Scientist: A loop leucine, touched by two aromatic side chains of our starting nanobody, marks this site on bacterial Activator of Hsp90 ATPase homologue 1/2-like C-terminal domain-containing protein.

The target is: MPRVDHAMLWIDAPAPRVFNAWTDPRALIEWLPPEGMRGRVARFDPQPGGSFRLTLTRTDGPAADAKSTDDSDVVEGRFVVVEPHARISVEVDFDSERPEFQGTMTMEWTFTTDKMGTTVRIAAWNVPPGIDPRDHEAGLASSLTNLSRYLAKEAA

The nanobody, numbered sequentially, is: QVQLQESGGGLEQAGDSLRLSCAASGLTFSSYTDGWFRQAPGKEREFVAYISVGGPSTYYTNSVKGRFTISRDNAKNTVYLQMNSLKPEDTAVYYCARKRVWAFFFPKDDNGYWGQGTQVTVSS

Here is the predicted structure of the unmutated complex.
Amino acid sequence: MPRVDHAMLWIDAPAPRVFNAWTDPRALIEWLPPEGMRGRVARFDPQPGGSFRLTLTRTDGPAADAKSTDDSDVVEGRFVVVEPHARISVEVDFDSERPEFQGTMTMEWTFTTDKMGTTVRIAAWNVPPGIDPRDHEAGLASSLTNLSRYLAKEAA
Amino acid sequence: QVQLQESGGGLEQAGDSLRLSCAASGLTFSSYTDGWFRQAPGKEREFVAYISVGGPSTYYTNSVKGRFTISRDNAKNTVYLQMNSLKPEDTAVYYCARKRVWAFFFPKDDNGYWGQGTQVTVSS
């Protein structure tokens, strides 16, 4: 069976608001970085063929050396599908000297209206084999929780 | 900042039991997974046990299955490793680790936090 990493969460917000939190870089940088990191948008063109590049910096530990190489604290890739309020598909490039962490992962986010909220589903494939699937699925779920929390604060 | 402190190591006889504790301080939200690793003299650090974000999924290396149990007490922000039926080959420094998890996982670096280690020695 080909590997697919996945997560889903129902979010108490309408699909346009949930979708726009993904495609607005000012919103994205508030919820997408994991806790303990701060993000910065270097490039963000949310249309098919458009590229993205995010730079992340740790904020929660000894910065013995905040040495940043382009391939260690950078998330980079391109949009493949951007269907308004419904679907975002991206390719994420992993530039590593270690073969188990090389390749291009595909990640698809779908937004389905479900009563007064939105069920968000993520599926990821072509995941570099060095990435543990349980850790990655936990990471996908964590990112969905951050999105839900961000949208709840925005509604208040 | 996140810090991890192991305790409970010591000298045991084969067949004995020992419980290791790993107290975490700082933020312990659902962004992390927990695990135990060990390093015997002259060997590379090896994976021992894993517990998923929020529990309930656990996973163990083959040599400890059925003997070791990982658990978490969220109220105390503490991860445990119950080690039963100890063998001399379990002798190692045991480290707890808390790893950052994220949708865009960073494959190049280990973005985890590690404790300082606690020695477990099992005599035959």
């Amino acid at each position: 069976m080909p590997r697919v990493d996945h997560a889903m969460l129902w979010i108490d917000a309408p699909a346009p608001r949930v979708f726009n939190a993904w495609t607005d870089p000012r919103a994205l940088i508030e919820w997408l970085p994991p806790e303990g990191m701060r993000g910065r948008v270097a490039r963000f063109d949310p249309q098919p063929g458009g590229s993205f590049r995010l730079t992340l910096t740790r904020t929660d530990g000894p910065a013995a050396d905040a040495k940043s190489t382009d391939d260690s604290d950078v998330v980079e890739g391109r949009f493949v599908v951007v269907e308004p309020h419904a679907r975002i598909s991206v390719e994420v490039d992993f530039d590593s000297e270690r073969p188990e962490f090389q390749g291009t992962m595909t990640m698809e986010w779908t937004f389905t209206t479900d009563k007064m909220g939105t069920t968000v589903r993520i599926a990821a494939w072509n995941v570099p084999p060095g990435i543990d699937p349980r850790d990655h699925e936990a990471g996908l779920a964590s990112s969905l929780t951050n999105l839900s929390r961000y949208l709840a604060k925005e509604a208040a | 900042q996140v810090q991890l402190q192991e305790s409970g190591g010591g000298l045991e006889q084969a067949g004995d039991s020992l419980r290791l504790s790993c107290a975490a301080s700082g933020l312990t939200f659902s962004s992390y997974t927990d695990g135990w690793f060990r390093q015997a003299p002259g060997k590379e650090r090896e994976f021992v046990a894993y517990i998923s974000v929020g529990g309930p999924s656990t996973y163990y290396t083959n040599s400890v299955k059925g003997r070791f149990t990982i658990s978490r007490d969220n109220a105390k922000n503490t991860v445990y490793l119950q080690m039963n039926s100890l063998k001399p080959e379990d002798t190692a420094v045991y480290y707890c680790a808390r790893k950052r998890v994220w949708a865009f996982f960073f494959p190049k670096d280990d973005n985890g936090y590690w404790g300082q280690g606690t020695q477990v020695t099992v005599s035959s």

Colleague: That is target L32, against binder W102 and F104 in CDR3. All structures and binding effects here are computed, not measured.

Scientist: Characterise the first trial, F29Y+R100G.

Colleague: Impaired binding is predicted. Originally, binder F29 touches target E35, while R100 contacts target P34 and E35 and forms a salt bridge with D60. The variant has no reliable pose. Removing arginine may be costly, but the edits aren't separated.

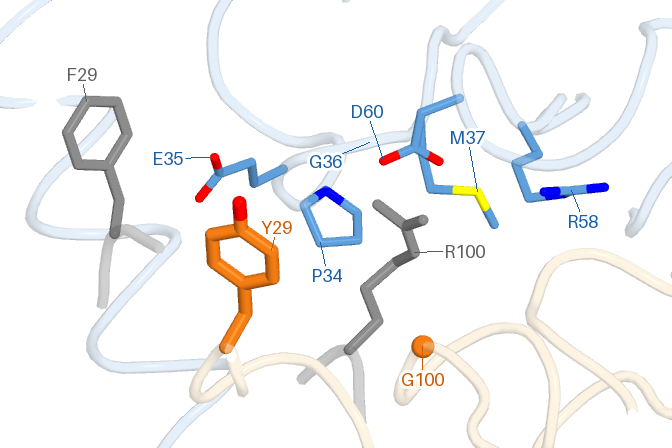
F29Y+R100G, with old side chains gray, new ones orange, and target residues including P34, E35 and D60 blue. The close-ups each come from a single predicted structure, whose polar contacts are dashed; the text counts only contacts that most of the models share.

Scientist: Would W102M+Y113R make the binder better?

Colleague: Probably not; it looks worse. Binder W102 lies against target L32, P33, P34, L56 and V75, and binder Y113 hydrogen-bonds to target D60. No dependable pose emerges afterwards. Methionine may cover that hydrophobic patch poorly, though either edit could be responsible.

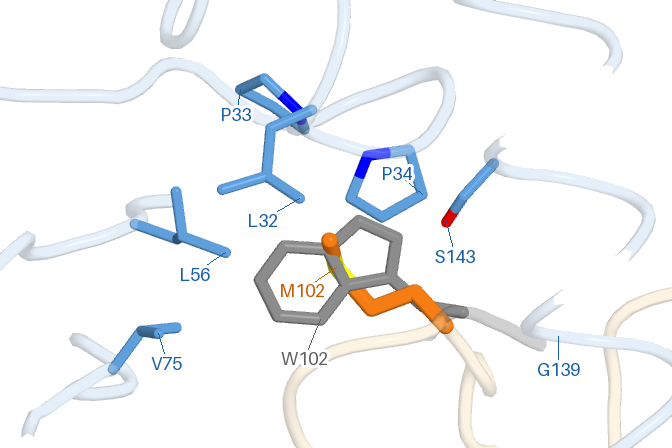
W102M beside target L32, P33, P34, L56 and V75.

Scientist: I'm thinking about G112A. Worth it?

Colleague: Probably, yes. A large gain is predicted, making this the incumbent, our best so far. Glycine only grazes target R58, whereas alanine's backbone hydrogen-bonds to it. The binder repositions, its F47, Y50 and S52 reaching target R98, F101 and D132 respectively, while its F29 leaves target E35. Alanine may restrict CDR3 to a useful shape.

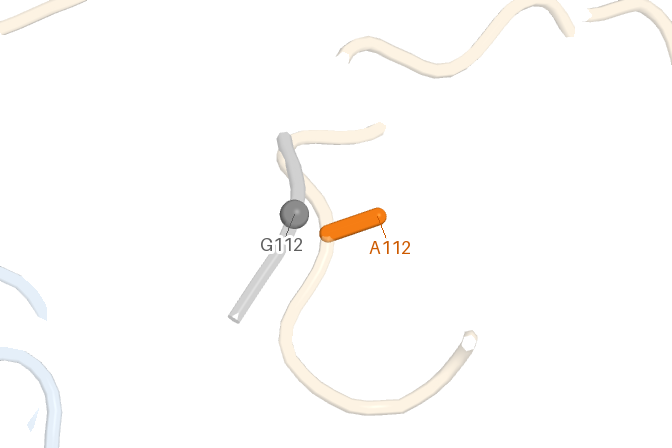
G112A, with the old binder overlaid on the new pose.

Scientist: How does P107Y fare?

Colleague: Predicted binding is greatly impaired. Proline merely brushes target D73; tyrosine bonds to the target's D95 backbone and touches S96 and F101. But the pose moves, and binder Y50, S52 and G54 lose contacts, which may outweigh the local gains.

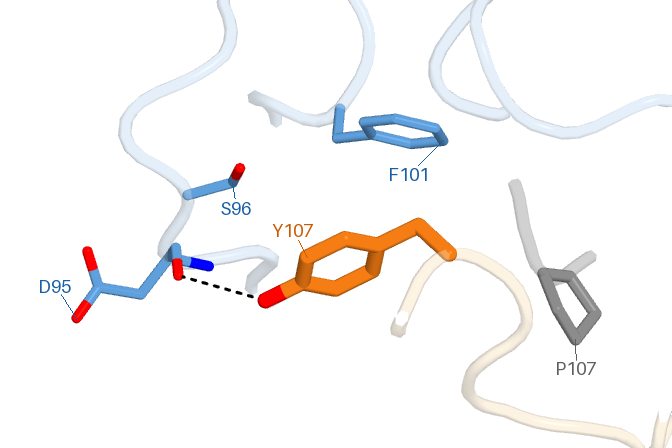
P107Y near target D95, S96 and F101, with the old binder overlaid on the new pose.

Scientist: Would P107G+A112E help?

Colleague: Probably not; it looks worse. Glutamate replaces the backbone bond to target R58 with a salt bridge, and glycine skims target S96 and F101. The binder shifts and its F47, Y50 and S52 contacts disappear, so an attractive charge pair apparently isn't enough.

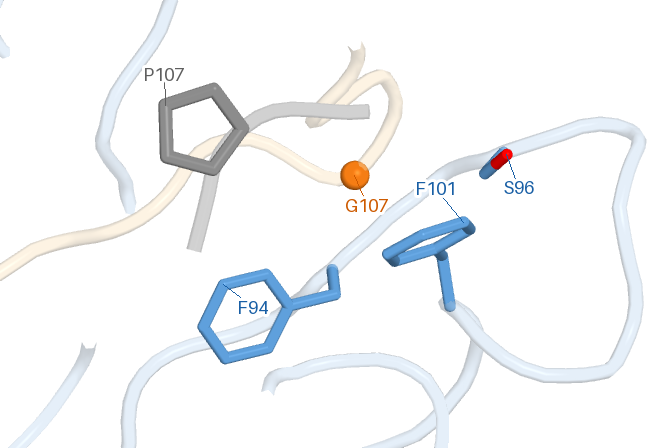
P107G near target F94, S96 and F101, with the old binder overlaid on the new pose.

Scientist: Is P107V+N111S worth it?

Colleague: Probably not; binding is predicted to fall. Valine gains a backbone bond to target D73 and touches S96, but serine loses asparagine's bond to that same aspartate. Again the pose changes, costing the binder's F47, Y50 and S52 contacts.

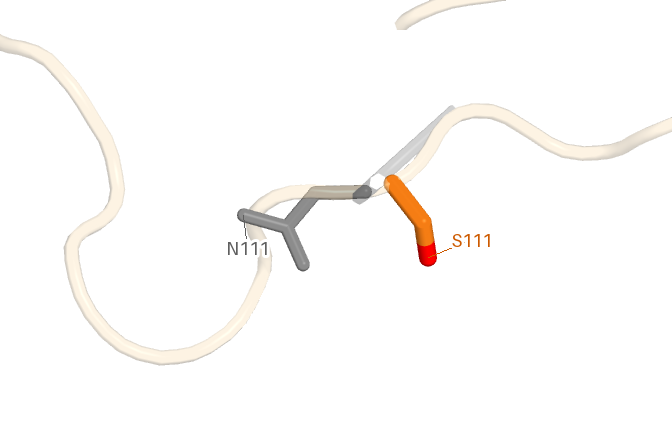
N111S, with the old binder overlaid on the new pose.

Scientist: Characterise G54S+S57T.

Colleague: Improved binding is predicted, and both CDR2 edits carry forward. Binder S54 keeps glycine's backbone bond to target D135, adds a side-chain bond to it, and engages target R134. Binder T57 contacts target D132 much as serine does. The added hydroxyl seems suited to this charged patch, though neither edit is tried alone.

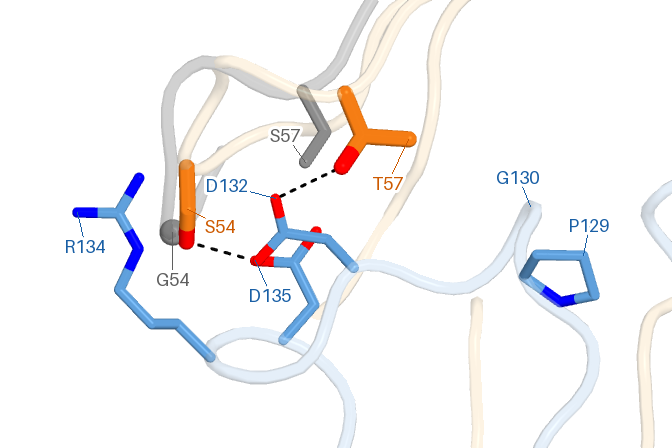
G54S+S57T beside target D132, R134 and D135.

Scientist: Would N111Y improve on that?

Colleague: Probably not; it looks far worse. In the incumbent, N111 hydrogen-bonds with target R58, D71 and D73. With tyrosine, no trustworthy pose is found. Its ring is plausibly too bulky for a polar network built around a small amide.

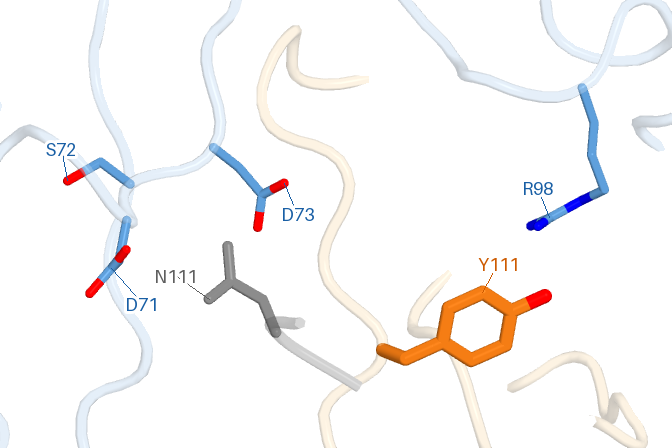
N111Y overlaid on the earlier design's pose, near target D71, S72, D73 and R98.

Scientist: I'm considering D109Y. Worthwhile?

Colleague: Probably not; weaker binding is expected. This CDR3 aspartate forms a salt bridge with target R98, despite the like charge of target E97 nearby. Tyrosine makes no lasting contact, and the binder shifts. The charge pair may help hold the pose.

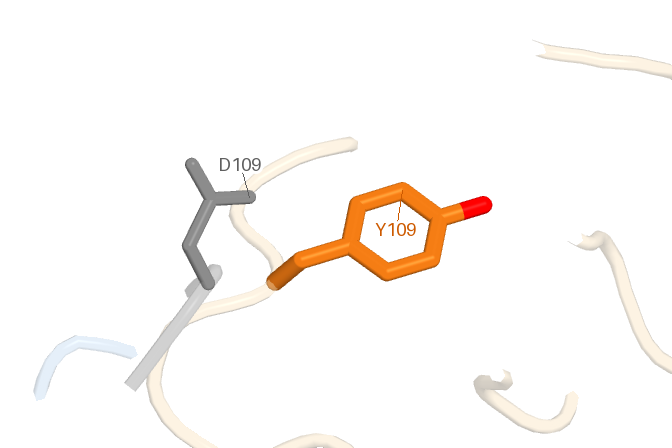
D109Y, with the old binder overlaid on the new pose.

Scientist: What is the outcome of F29L?

Colleague: Essentially unchanged predicted binding, so the incumbent stays. Neither residue at this CDR1 position holds onto the target, and contacts gained and lost elsewhere appear to balance.

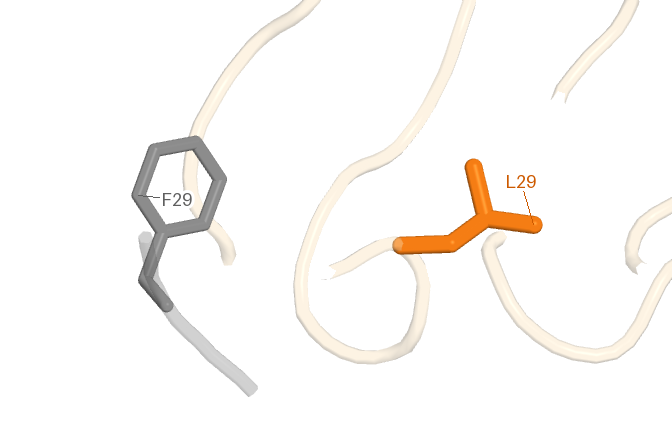
F29L, with the old binder overlaid on the new pose.

Scientist: Would V53G make the binder better?

Colleague: Probably, yes; it is predicted to improve binding and becomes the incumbent. Both residues bond to target D135 through their backbone, and binder W102 gains a hydrogen bond to target S143. The local contacts don't explain the gain; perhaps glycine lets CDR2 settle with less strain.

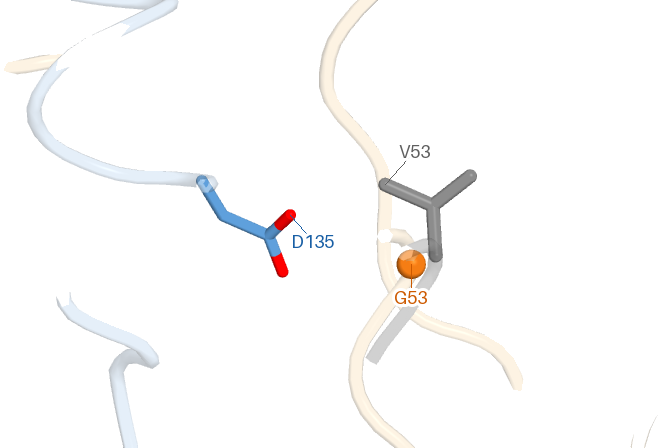
V53G beside target D135.

Scientist: What about S52R? Worth it?

Colleague: Probably not; binding is predicted to fall sharply. Arginine turns serine's hydrogen bond with target D132 into a salt bridge, but binder G53 and S54 lose backbone bonds to target D135, and binder T57 loses a bond to target D132. The long side chain probably disrupts CDR2's close fit.

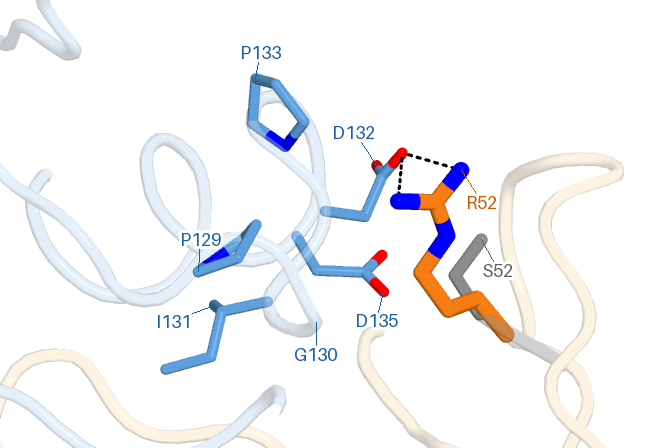
S52R near target G130, D132 and D135.

Scientist: Characterise P56G+D110K.

Colleague: Improved binding is predicted, giving a new incumbent. Binder D110 has no stable partner, whereas lysine rests against target D71 and forms a salt bridge. Binder position 56 hardly meets the target either way. Complementing the acidic patch is a plausible explanation, but the trial doesn't isolate it.

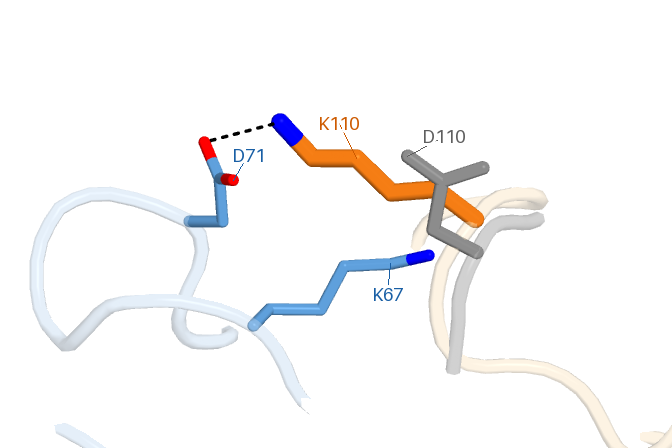
D110K beside target K67 and D71.

Scientist: Would P107V+K108G be better?

Colleague: Probably not; it looks worse. Valine reaches target F101, but glycine loses lysine's bonds to target S72 and D73. As the pose changes, binder F105 trades target M37 and L56 for F101 and I131. Either edit could be reshaping CDR3.

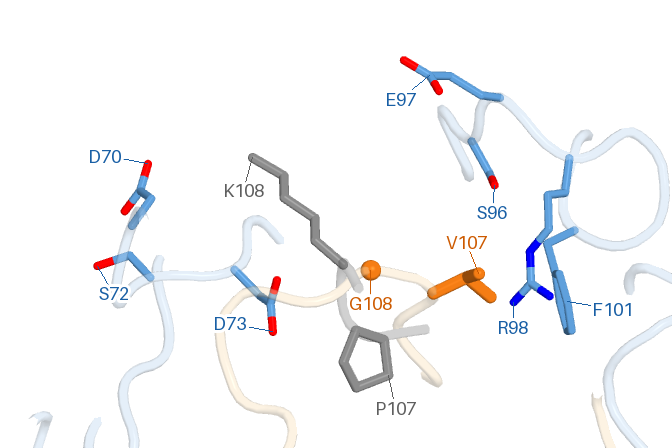
P107V+K108G near target S72, D73, S96 and F101.

Scientist: Is F29S worth making?

Colleague: Not for binding; no real change is expected, and the incumbent stands. Both residues only graze target E35. Together with F29L, this suggests the side chain matters little in this pose.

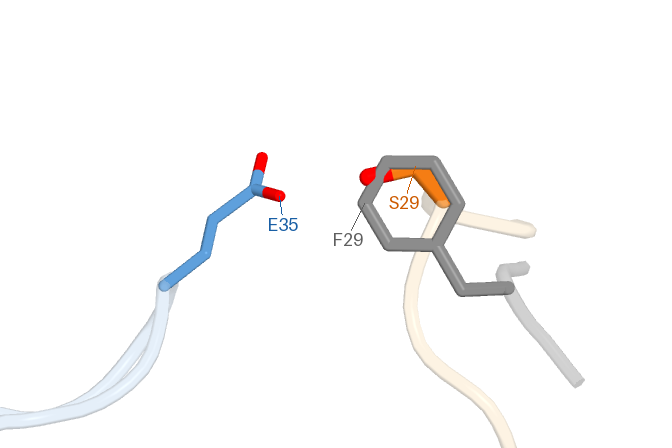
F29S near target E35.

Scientist: How does D34S+N111G come out?

Colleague: Impaired binding is predicted. Binder position 34, in CDR1, has no consistent target contact before or after. Glycine gives up asparagine's hydrogen bonds to target D71 and D73, the pose moves, and binder F104 leaves target W22. Losing the amide is a likely cause, though D34S may contribute.

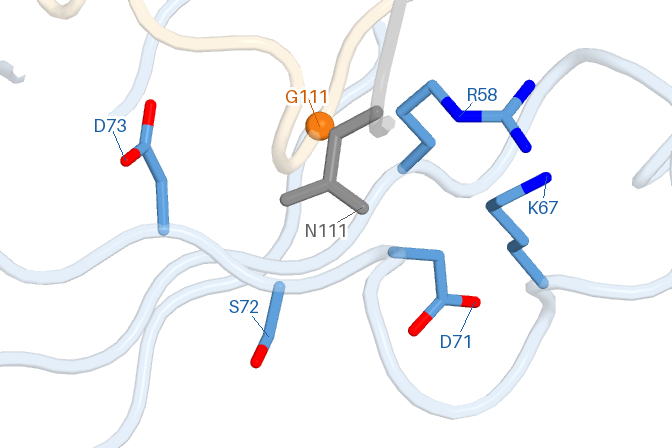
N111G near target R58, D71 and D73, with the old binder overlaid on the new pose.

Scientist: Which design is best overall?

Colleague: The one carrying V53G+G54S+P56G+S57T+D110K+G112A, predicted to bind far better than the start: QVQLQESGGGLEQAGDSLRLSCAASGLTFSSYTDGWFRQAPGKEREFVAYISGSGGTTYYTNSVKGRFTISRDNAKNTVYLQMNSLKPEDTAVYYCARKRVWAFFFPKDKNAYWGQGTQVTVSS

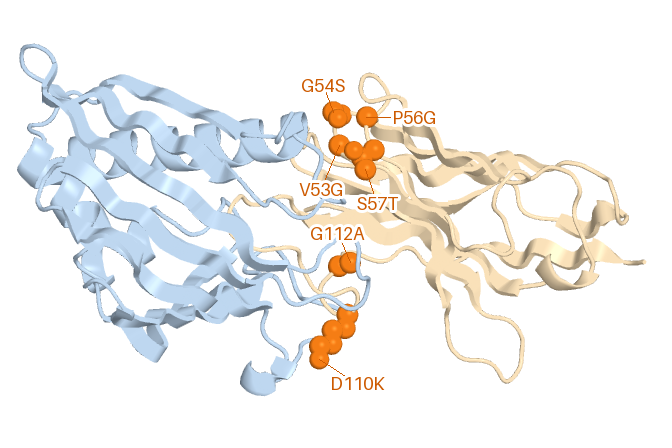
The final complex, with the target pale blue, the binder pale orange, and side chains that differ from the start as orange spheres.

Scientist: So what does this target want from a binder?

Colleague: The predictions favor a hydrophobic CDR3 tip flanked by polar contacts. Binder W102, F104 and F105 present aromatic rings to the patch around target L32, L56 and V75, although no trial isolates their contributions. Around them, binder R100, D109 and K110 pair with opposite charges on target D60, R98 and D71. A small amide at binder 111 suits target D71 and D73, and alanine at binder 112 bonds through its backbone to target R58. In CDR2, glycines and small hydroxyl-bearing residues are favored against target D132 and D135.

The predictions argue against bulk at binder 52 or 111, and against removing the charge at 109. They also favor keeping binder P107: it makes little contact in the preferred pose, yet every trial replacing it fares worse, perhaps because it shapes the loop. Avoid gaining one local contact at the cost of several established ones.